The target was a 4Fe-4S dicluster domain-containing protein from a Deltaproteobacteria bacterium.

Target sequence: MIKPIPSLCTGCRICEIICSLTHESFIAPKQSRIRIRSNWPEEEKINLCVACEPKPCIDACPEVALSWDGYLRISESKCTGCFLCKEACPYGGIQTEKSKGFPFFCDTCLGEFQCVKWCPTKAVLKVE

Starting antibody Fv, numbered sequentially along each chain: VH: EVKLVESGGGLVKPGGSLKLSCAASGFPISERSISWVRQTPEKRLEWVVSIYARGKTYYLDSVKGRFTVSRDNARNILYLQMTSLRSEDTAMYFCARYERIDPRGGYFTIVWGAGTSVTVSS VL: DVLMTQTPLSLPVSLGDQASISCRSSQTLDYGDGYYMLDWFLQKPGQSPKLLIYKADNRASGVPDRFSGSGSGTDFTLKISRVEAEDLGVYYCFQRYKHPYTFGGGTKLEIK

Structure prediction before any mutation:
Amino acid sequence: MIKPIPSLCTGCRICEIICSLTHESFIAPKQSRIRIRSNWPEEEKINLCVACEPKPCIDACPEVALSWDGYLRISESKCTGCFLCKEACPYGGIQTEKSKGFPFFCDTCLGEFQCVKWCPTKAVLKVE
Amino acid sequence: EVKLVESGGGLVKPGGSLKLSCAASGFPISERSISWVRQTPEKRLEWVVSIYARGKTYYLDSVKGRFTVSRDNARNILYLQMTSLRSEDTAMYFCARYERIDPRGGYFTIVWGAGTSVTVSS
Amino acid sequence: DVLMTQTPLSLPVSLGDQASISCRSSQTLDYGDGYYMLDWFLQKPGQSPKLLIYKADNRASGVPDRFSGSGSGTDFTLKISRVEAEDLGVYYCFQRYKHPYTFGGGTKLEIK
């Protein structure tokens, strides 16, 4: 799982670039599963799925479209695009984008943790 | 094909009770969310209650404590038990659900039943 | 609760005219990504409501391209570029941003 450390984040958004490149095979920051939000004068906000214990996103889904399998998974055939899961996540870990009809989120790059590898200040770390 | 058929409407006096049924086919109601929606004689639409696949419910405030949604998963029937009925509950009652048509994209529709009429009158 | 204010309540038009219906919500319907959880329905006499537009600007399957939706934040519009006789009925906006889900009061489109 990935731990954000906002105090170390410079807002460079390299994590967004590498996350979208890894998953979409092209650079598309709006399709990144990690999102950096400017919060000046406070520290940056690092929005990603942190594998929280309660998983309120799963409980919020009307159609039981979300499940946990070491990372969050979605049944695209069950999802109706209501995005209640996004509202339920306190970490901003559920992403949406206009070109996609269903939510998306961190899958650890199937164990590759690309955002961790590429963060120059170690503002995101692999833990456990 | 997804299909919803409502029944159980009728004329009742204020303070009375009525139980509506929604027979569903083409999907198991235990695995999907489904809702009751009503339309008043003034043509106002109100989303009365939703029941999620896991059983969580969300009621319109004006019906809380008086209406209870339930399911018979074996018969694939959604119920709306209405009690302490008031004249403002007079409406055509529909069951409805959103359905995704295209698993790749954002295409979806709403499946409605034809409705069942409820009249609360002295 | 999210209040939905729909104007006008009645919209008389001639066939072939453009029609425009407004819907305003008491709070934003956006989760911050450019999607708005605002749908439009048409109910023809004697029928169940039918979905026309979902998520503010997406036409439902089988809906003619003379229908378009637009808007952002709290202000939304349904436009019909050339009204036809089959377009008559009552139009509703509907939010499914948060429970309880709520409808606008309706706009009756009629020929005059």

All structures, and the effect of each sequence change on binding, were computed rather than measured.

The first mutant combined VH F108L with VL Y31R, and its affinity for the target was predicted to rise above that of the starting design. In CDR-L1, VL Y31 had rested against target F83, K86 and E87, with a hydrogen bond to E87. The arginine formed a salt bridge with that glutamate, hydrogen-bonded to the backbone of target C82, and lay along target F83 and L84. Arginine suits such a site because its long stem can cover nonpolar groups while its charged tip reaches an acid. In CDR-H3, VH F108 had made no lasting contact, whereas the leucine reached target T80. Either mutation could have supplied the gain, and both were carried forward as the template, the best design so far.

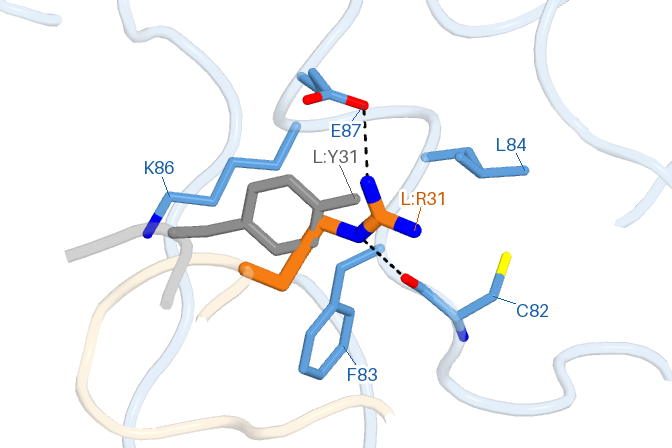
VL Y31R beside target C82, F83, L84, K86 and E87, with the old side chain in gray, the new one in orange and the target's residues in blue. These views use one predicted model apiece and draw its polar contacts as dashes; the text goes by what most predictions agree on, which may be fewer bonds.

Adding VH S33N to the template was expected to leave binding about the same. Like the serine, the asparagine at this CDR-H1 position sat against target P62 and hydrogen-bonded to target E63 through its backbone. A main-chain bond does not require a particular side chain, which may explain the tolerance. Neighboring VH R32 lost its contact with target E63 at no evident cost, and the template was kept.

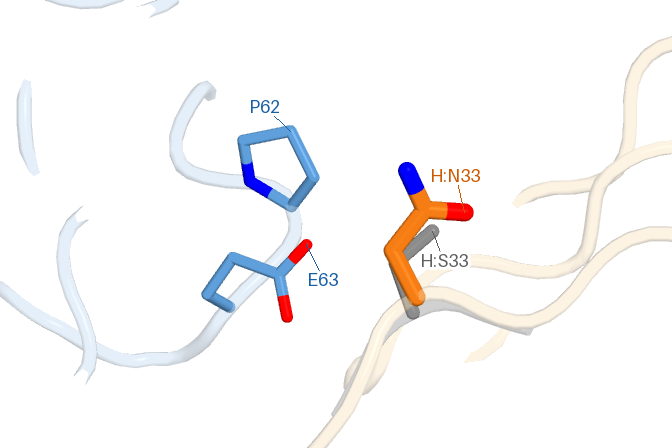
VH S33N near target P62 and E63.

With VH Y52I and VH R54K, both in CDR-H2, the binder was predicted to hold the target far less firmly. The isoleucine still touched target P62, as the tyrosine had. VH R54 had hydrogen-bonded to the backbone of target I58 and leaned on target I58 and V64, and the lysine exchanged these contacts for a salt bridge with target D59. VH R32 and VH A53 also slipped away from target E63. The new charge pair was evidently not enough, but this mutant alone could not show which mutation did the damage. Neither was retained.

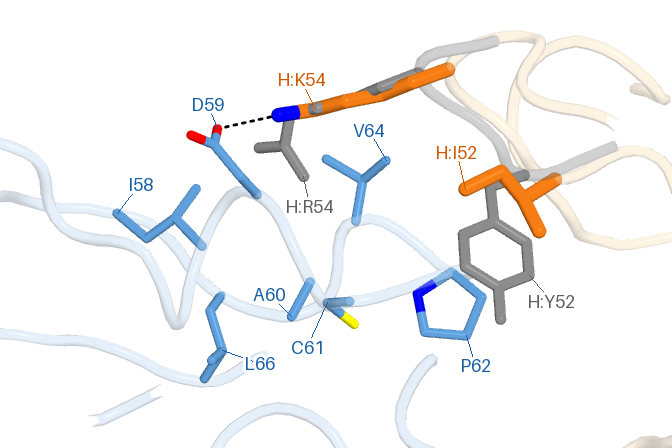
VH Y52I and VH R54K, shown with target I58, D59, P62 and V64.

The single mutant VH Y52G was classed by the prediction as affinity-reducing. Without a side chain, the position only grazed target P62. Aromatic rings often stack well on proline, and losing that broad contact probably accounted for the decline. VH A53 also left target E63, and new contacts from VH R54 to target D59 and from VL K55 to target G81 did not compensate. The template kept its tyrosine.

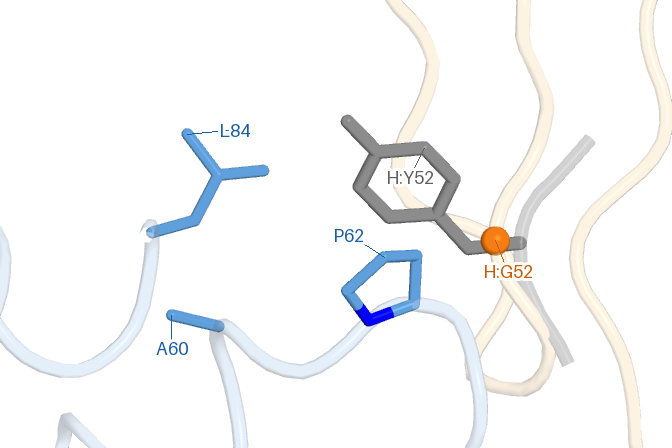
VH Y52G with target A60, P62 and L84.

The complex bearing VH Y52I alone was predicted to be much looser than that of the template. This mutation was therefore enough to produce a large loss, and the effect of VH R54K remained unknown. The contacts did not explain the size of the drop, since isoleucine still met target P62 and yet fared worse than glycine. One possible reading was that the site favored a flat ring, and that a branched side chain was more awkward there than an empty space. The mutation was discarded.

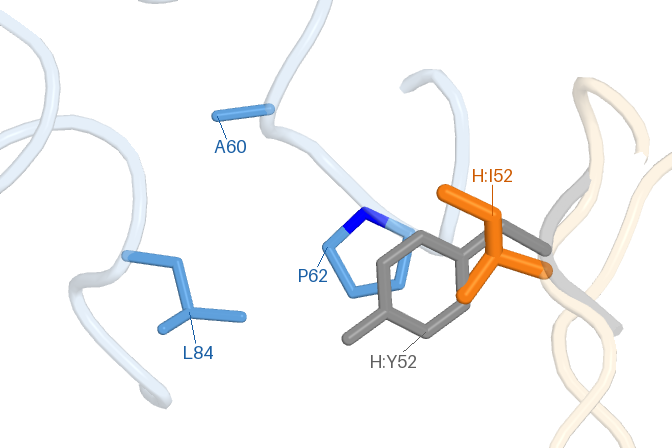
VH Y52I with target A60, P62 and L84.

When the binder carried VL Y35F, its predicted affinity rose. This CDR-L1 tyrosine had lain against target F83, T96, E97 and K98 and hydrogen-bonded to the backbone of target E97, K98 and K100. Phenylalanine preserved the packing and gave up the hydrogen bonds, while adjacent VL G34 gained a backbone hydrogen bond to target K98. The ring thus appeared to be the useful part. A hydroxyl must shed water to enter an interface, so its bonds may bring little net benefit, and removing it may have let the loop settle better. This mutant became the template.

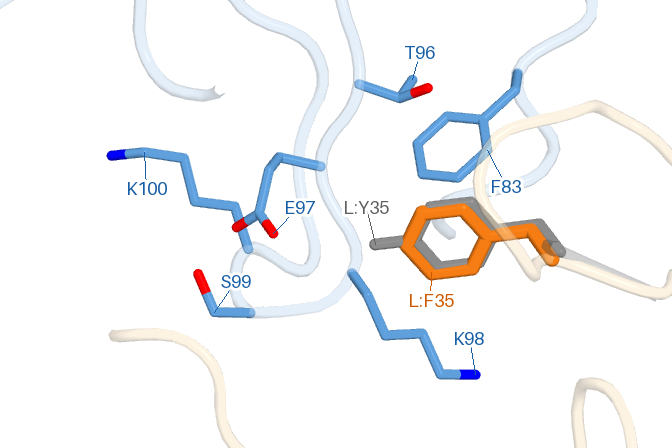
VL Y35F among target F83, T96, E97, K98 and K100.

Adding VH R100P was predicted to make binding tighter. The arginine, in CDR-H3, had hydrogen-bonded to the backbone of target C79 and touched target F102. Proline instead nestled against target S77 and K78. The next residue, VH I101, now formed a main-chain hydrogen bond with target C79 and contacted target T80, and VH S33 gained a further hydrogen bond to target E63. Proline restricts the backbone, so it plausibly held the loop in a shape that let the main chain take over the bond to target C79 from a flexible side chain. The mutation joined the template.

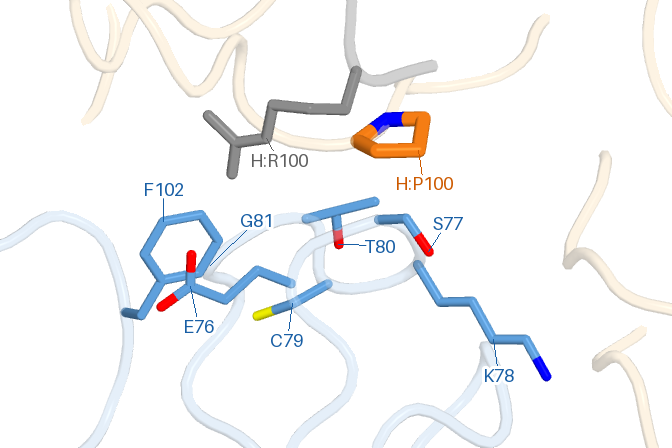
VH R100P beside target S77, K78, C79, T80 and F102.

With VH Y98R, the modelled binder held the target less firmly. The CDR-H3 tyrosine had only brushed target T80, and the arginine made fuller contact with it. VH R32 even gained a salt bridge with target E63 and a hydrogen bond to the backbone of target K78. These added contacts did not account for a loss. The tyrosine may have supported the loop from within, or the new charge may have been poorly accommodated. The template was unchanged.

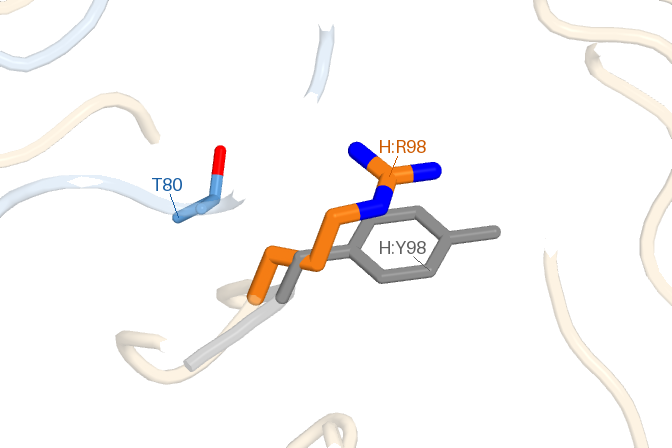
VH Y98R next to target T80.

The mutant pairing VH E31Q with VL D33E fell into the affinity-reducing class in the prediction. VH position 31, in CDR-H1, stayed at the fringe of the interface with either residue. In CDR-L1, VL D33 had formed salt bridges with target R35 and K86, and had both touched and hydrogen-bonded to target T96. The longer glutamate kept the salt bridges and reached target R37 as well, but lost its hold on T96. In CDR-H3, VH I101 parted from target C79 and T80 and VH P100 from target S77, while VH P103 moved against target E76 and S77. The extra charge pair thus came with a shifted interface, and the two mutations were not adopted.

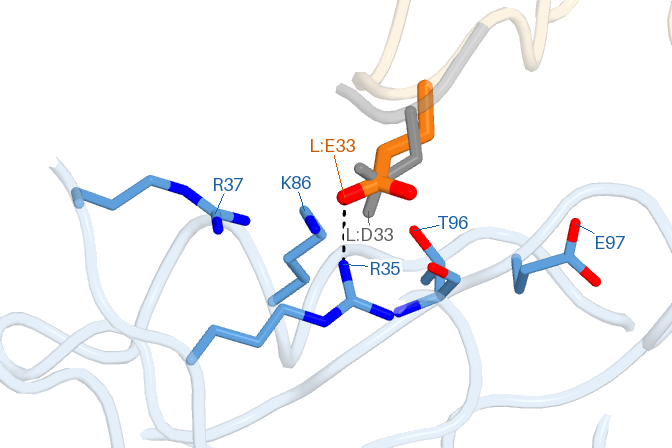
VL D33E with target R35, R37, K86 and T96.

The complex formed with VH Y107L was predicted to be about as tight as that of the template. Neither tyrosine nor leucine at this CDR-H3 position made a persistent contact with the target, which probably explained the indifference. VH P103 picked up a contact with target F102 without clear benefit, and the template stood.

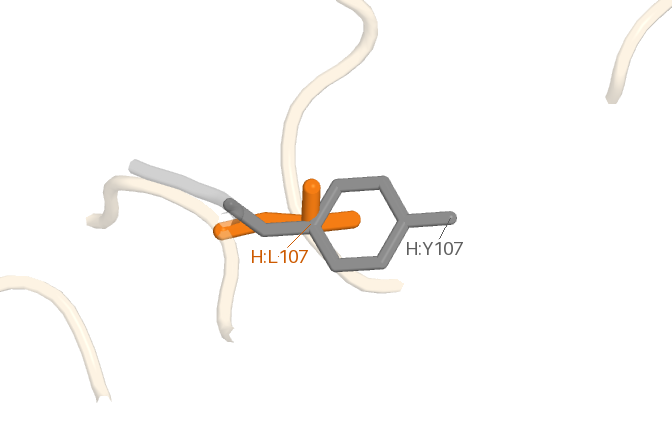
VH Y107L, with no target residue close enough to be drawn.

When the binder carried VH E31Q alone, its computed affinity held steady. Glutamine, like glutamate, merely skimmed target E63, so the charge here seemed unimportant. This result pointed to VL D33E as the likely cause of the earlier double mutant's decline, although a joint effect could not be excluded. The template retained VH E31.

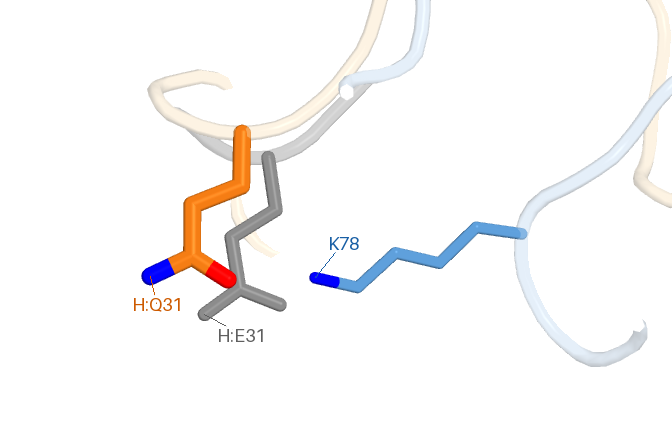
VH E31Q near target K78.

Adding VH E31N was expected to make no real difference to binding. The shorter amide also had only glancing contact with target E63, and VH S33 lost its side-chain hydrogen bond to that residue without an evident penalty. Glutamate, glutamine and asparagine were thus about equivalent at this peripheral position, and the template again stayed as it was.

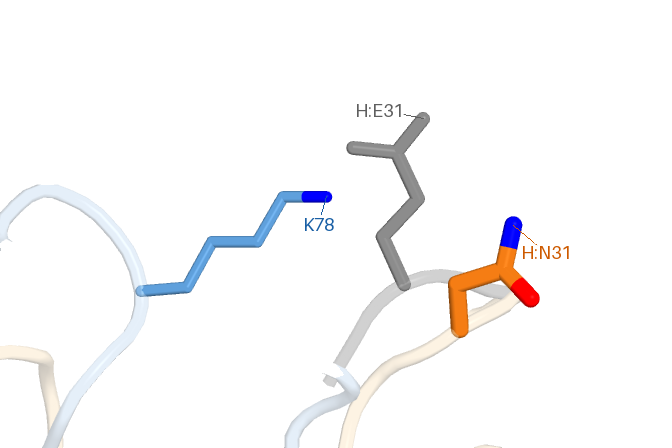
VH E31N near target K78.

With VL R31D, the binder was predicted to grip the target far less firmly. The arginine's salt bridge with target E87, its hydrogen bond to the backbone of target C82 and its contact with target F83 all disappeared. The aspartate instead placed a negative charge close to that of target E87. Nearby VL D33 also lost its bonds to target R35 and T96. Charge repulsion and lost packing probably unsettled this part of CDR-L1, consistent with the better results from tyrosine and arginine, which could each donate a hydrogen bond to the glutamate. VL R31 was kept.

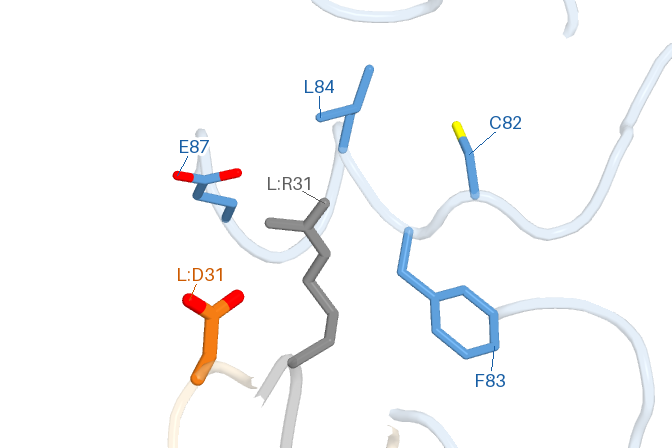
VL R31D with target C82, F83, L84 and E87.

The mutant combining VH I29V with VH P100R was classified as affinity-reducing by the prediction. VH position 29, in CDR-H1, had no stable contact with the target before or after. The restored arginine bonded again to the backbone of target C79 and touched target T80 and F102, but the proline's contacts with target S77 and K78 were gone. VH I101 also lost its main-chain bond to target C79 and its contact with target T80. Because this largely undid the changes seen with VH R100P, the reversion was the likelier cause, though VH I29V was never tested alone. The template was retained.

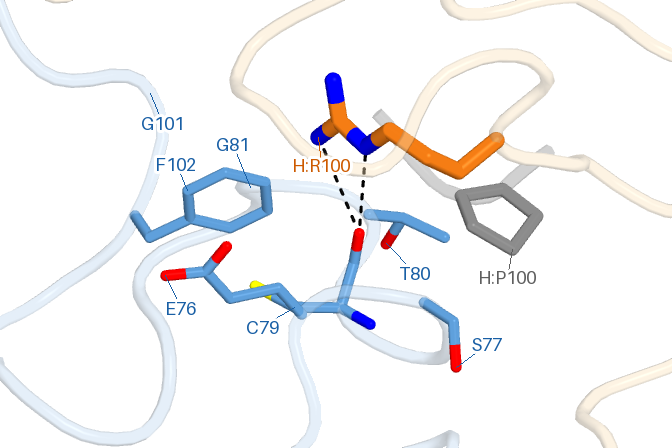
VH P100R beside target S77, C79, T80 and F102.

The best design overall carried VH R100P, VH F108L, VL Y31R and VL Y35F. It was predicted to bind far better than the starting design, and its interface was modelled with confidence.

Final sequence: VH: EVKLVESGGGLVKPGGSLKLSCAASGFPISERSISWVRQTPEKRLEWVVSIYARGKTYYLDSVKGRFTVSRDNARNILYLQMTSLRSEDTAMYFCARYEPIDPRGGYLTIVWGAGTSVTVSS VL: DVLMTQTPLSLPVSLGDQASISCRSSQTLDRGDGFYMLDWFLQKPGQSPKLLIYKADNRASGVPDRFSGSGSGTDFTLKISRVEAEDLGVYYCFQRYKHPYTFGGGTKLEIK

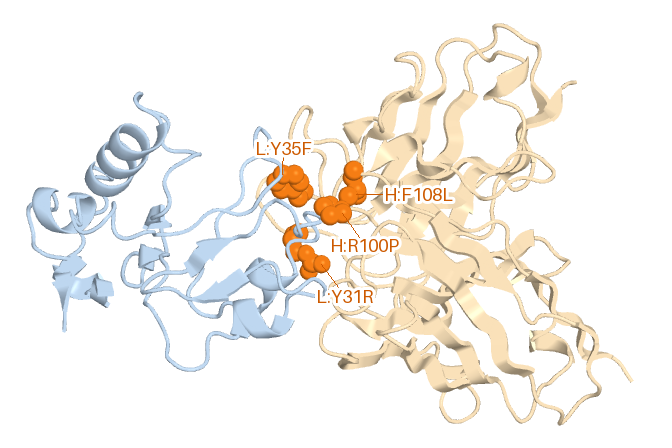
The whole final complex, with the target in pale blue, the binder in pale orange and the side chains that differ from the start as orange spheres.

On the VH side, the predictions favored tyrosine at position 52 against target P62, and proline at position 100 against target S77 and K78, with the main chain of VH I101 bonding to target C79. VH L108 touched target T80, although its benefit was never separated from that of VL Y31R. On the VL side, they favored arginine at position 31 facing target E87, a short acid at position 33 between target R35, K86 and T96, and phenylalanine at position 35 against target F83 and T96 to K98. VH positions 31, 33 and 107 tolerated the substitutions tried.

The predictions argued most strongly against isoleucine at VH 52 and a negative charge at VL 31. They also disfavored glycine at VH 52, arginine at VH 98 or 100 and, probably, the longer acid at VL 33. In these models, the target rewarded well-seated rings, matched charges and main-chain pairing, while an extra salt bridge or hydrogen bond was no guarantee of tighter binding.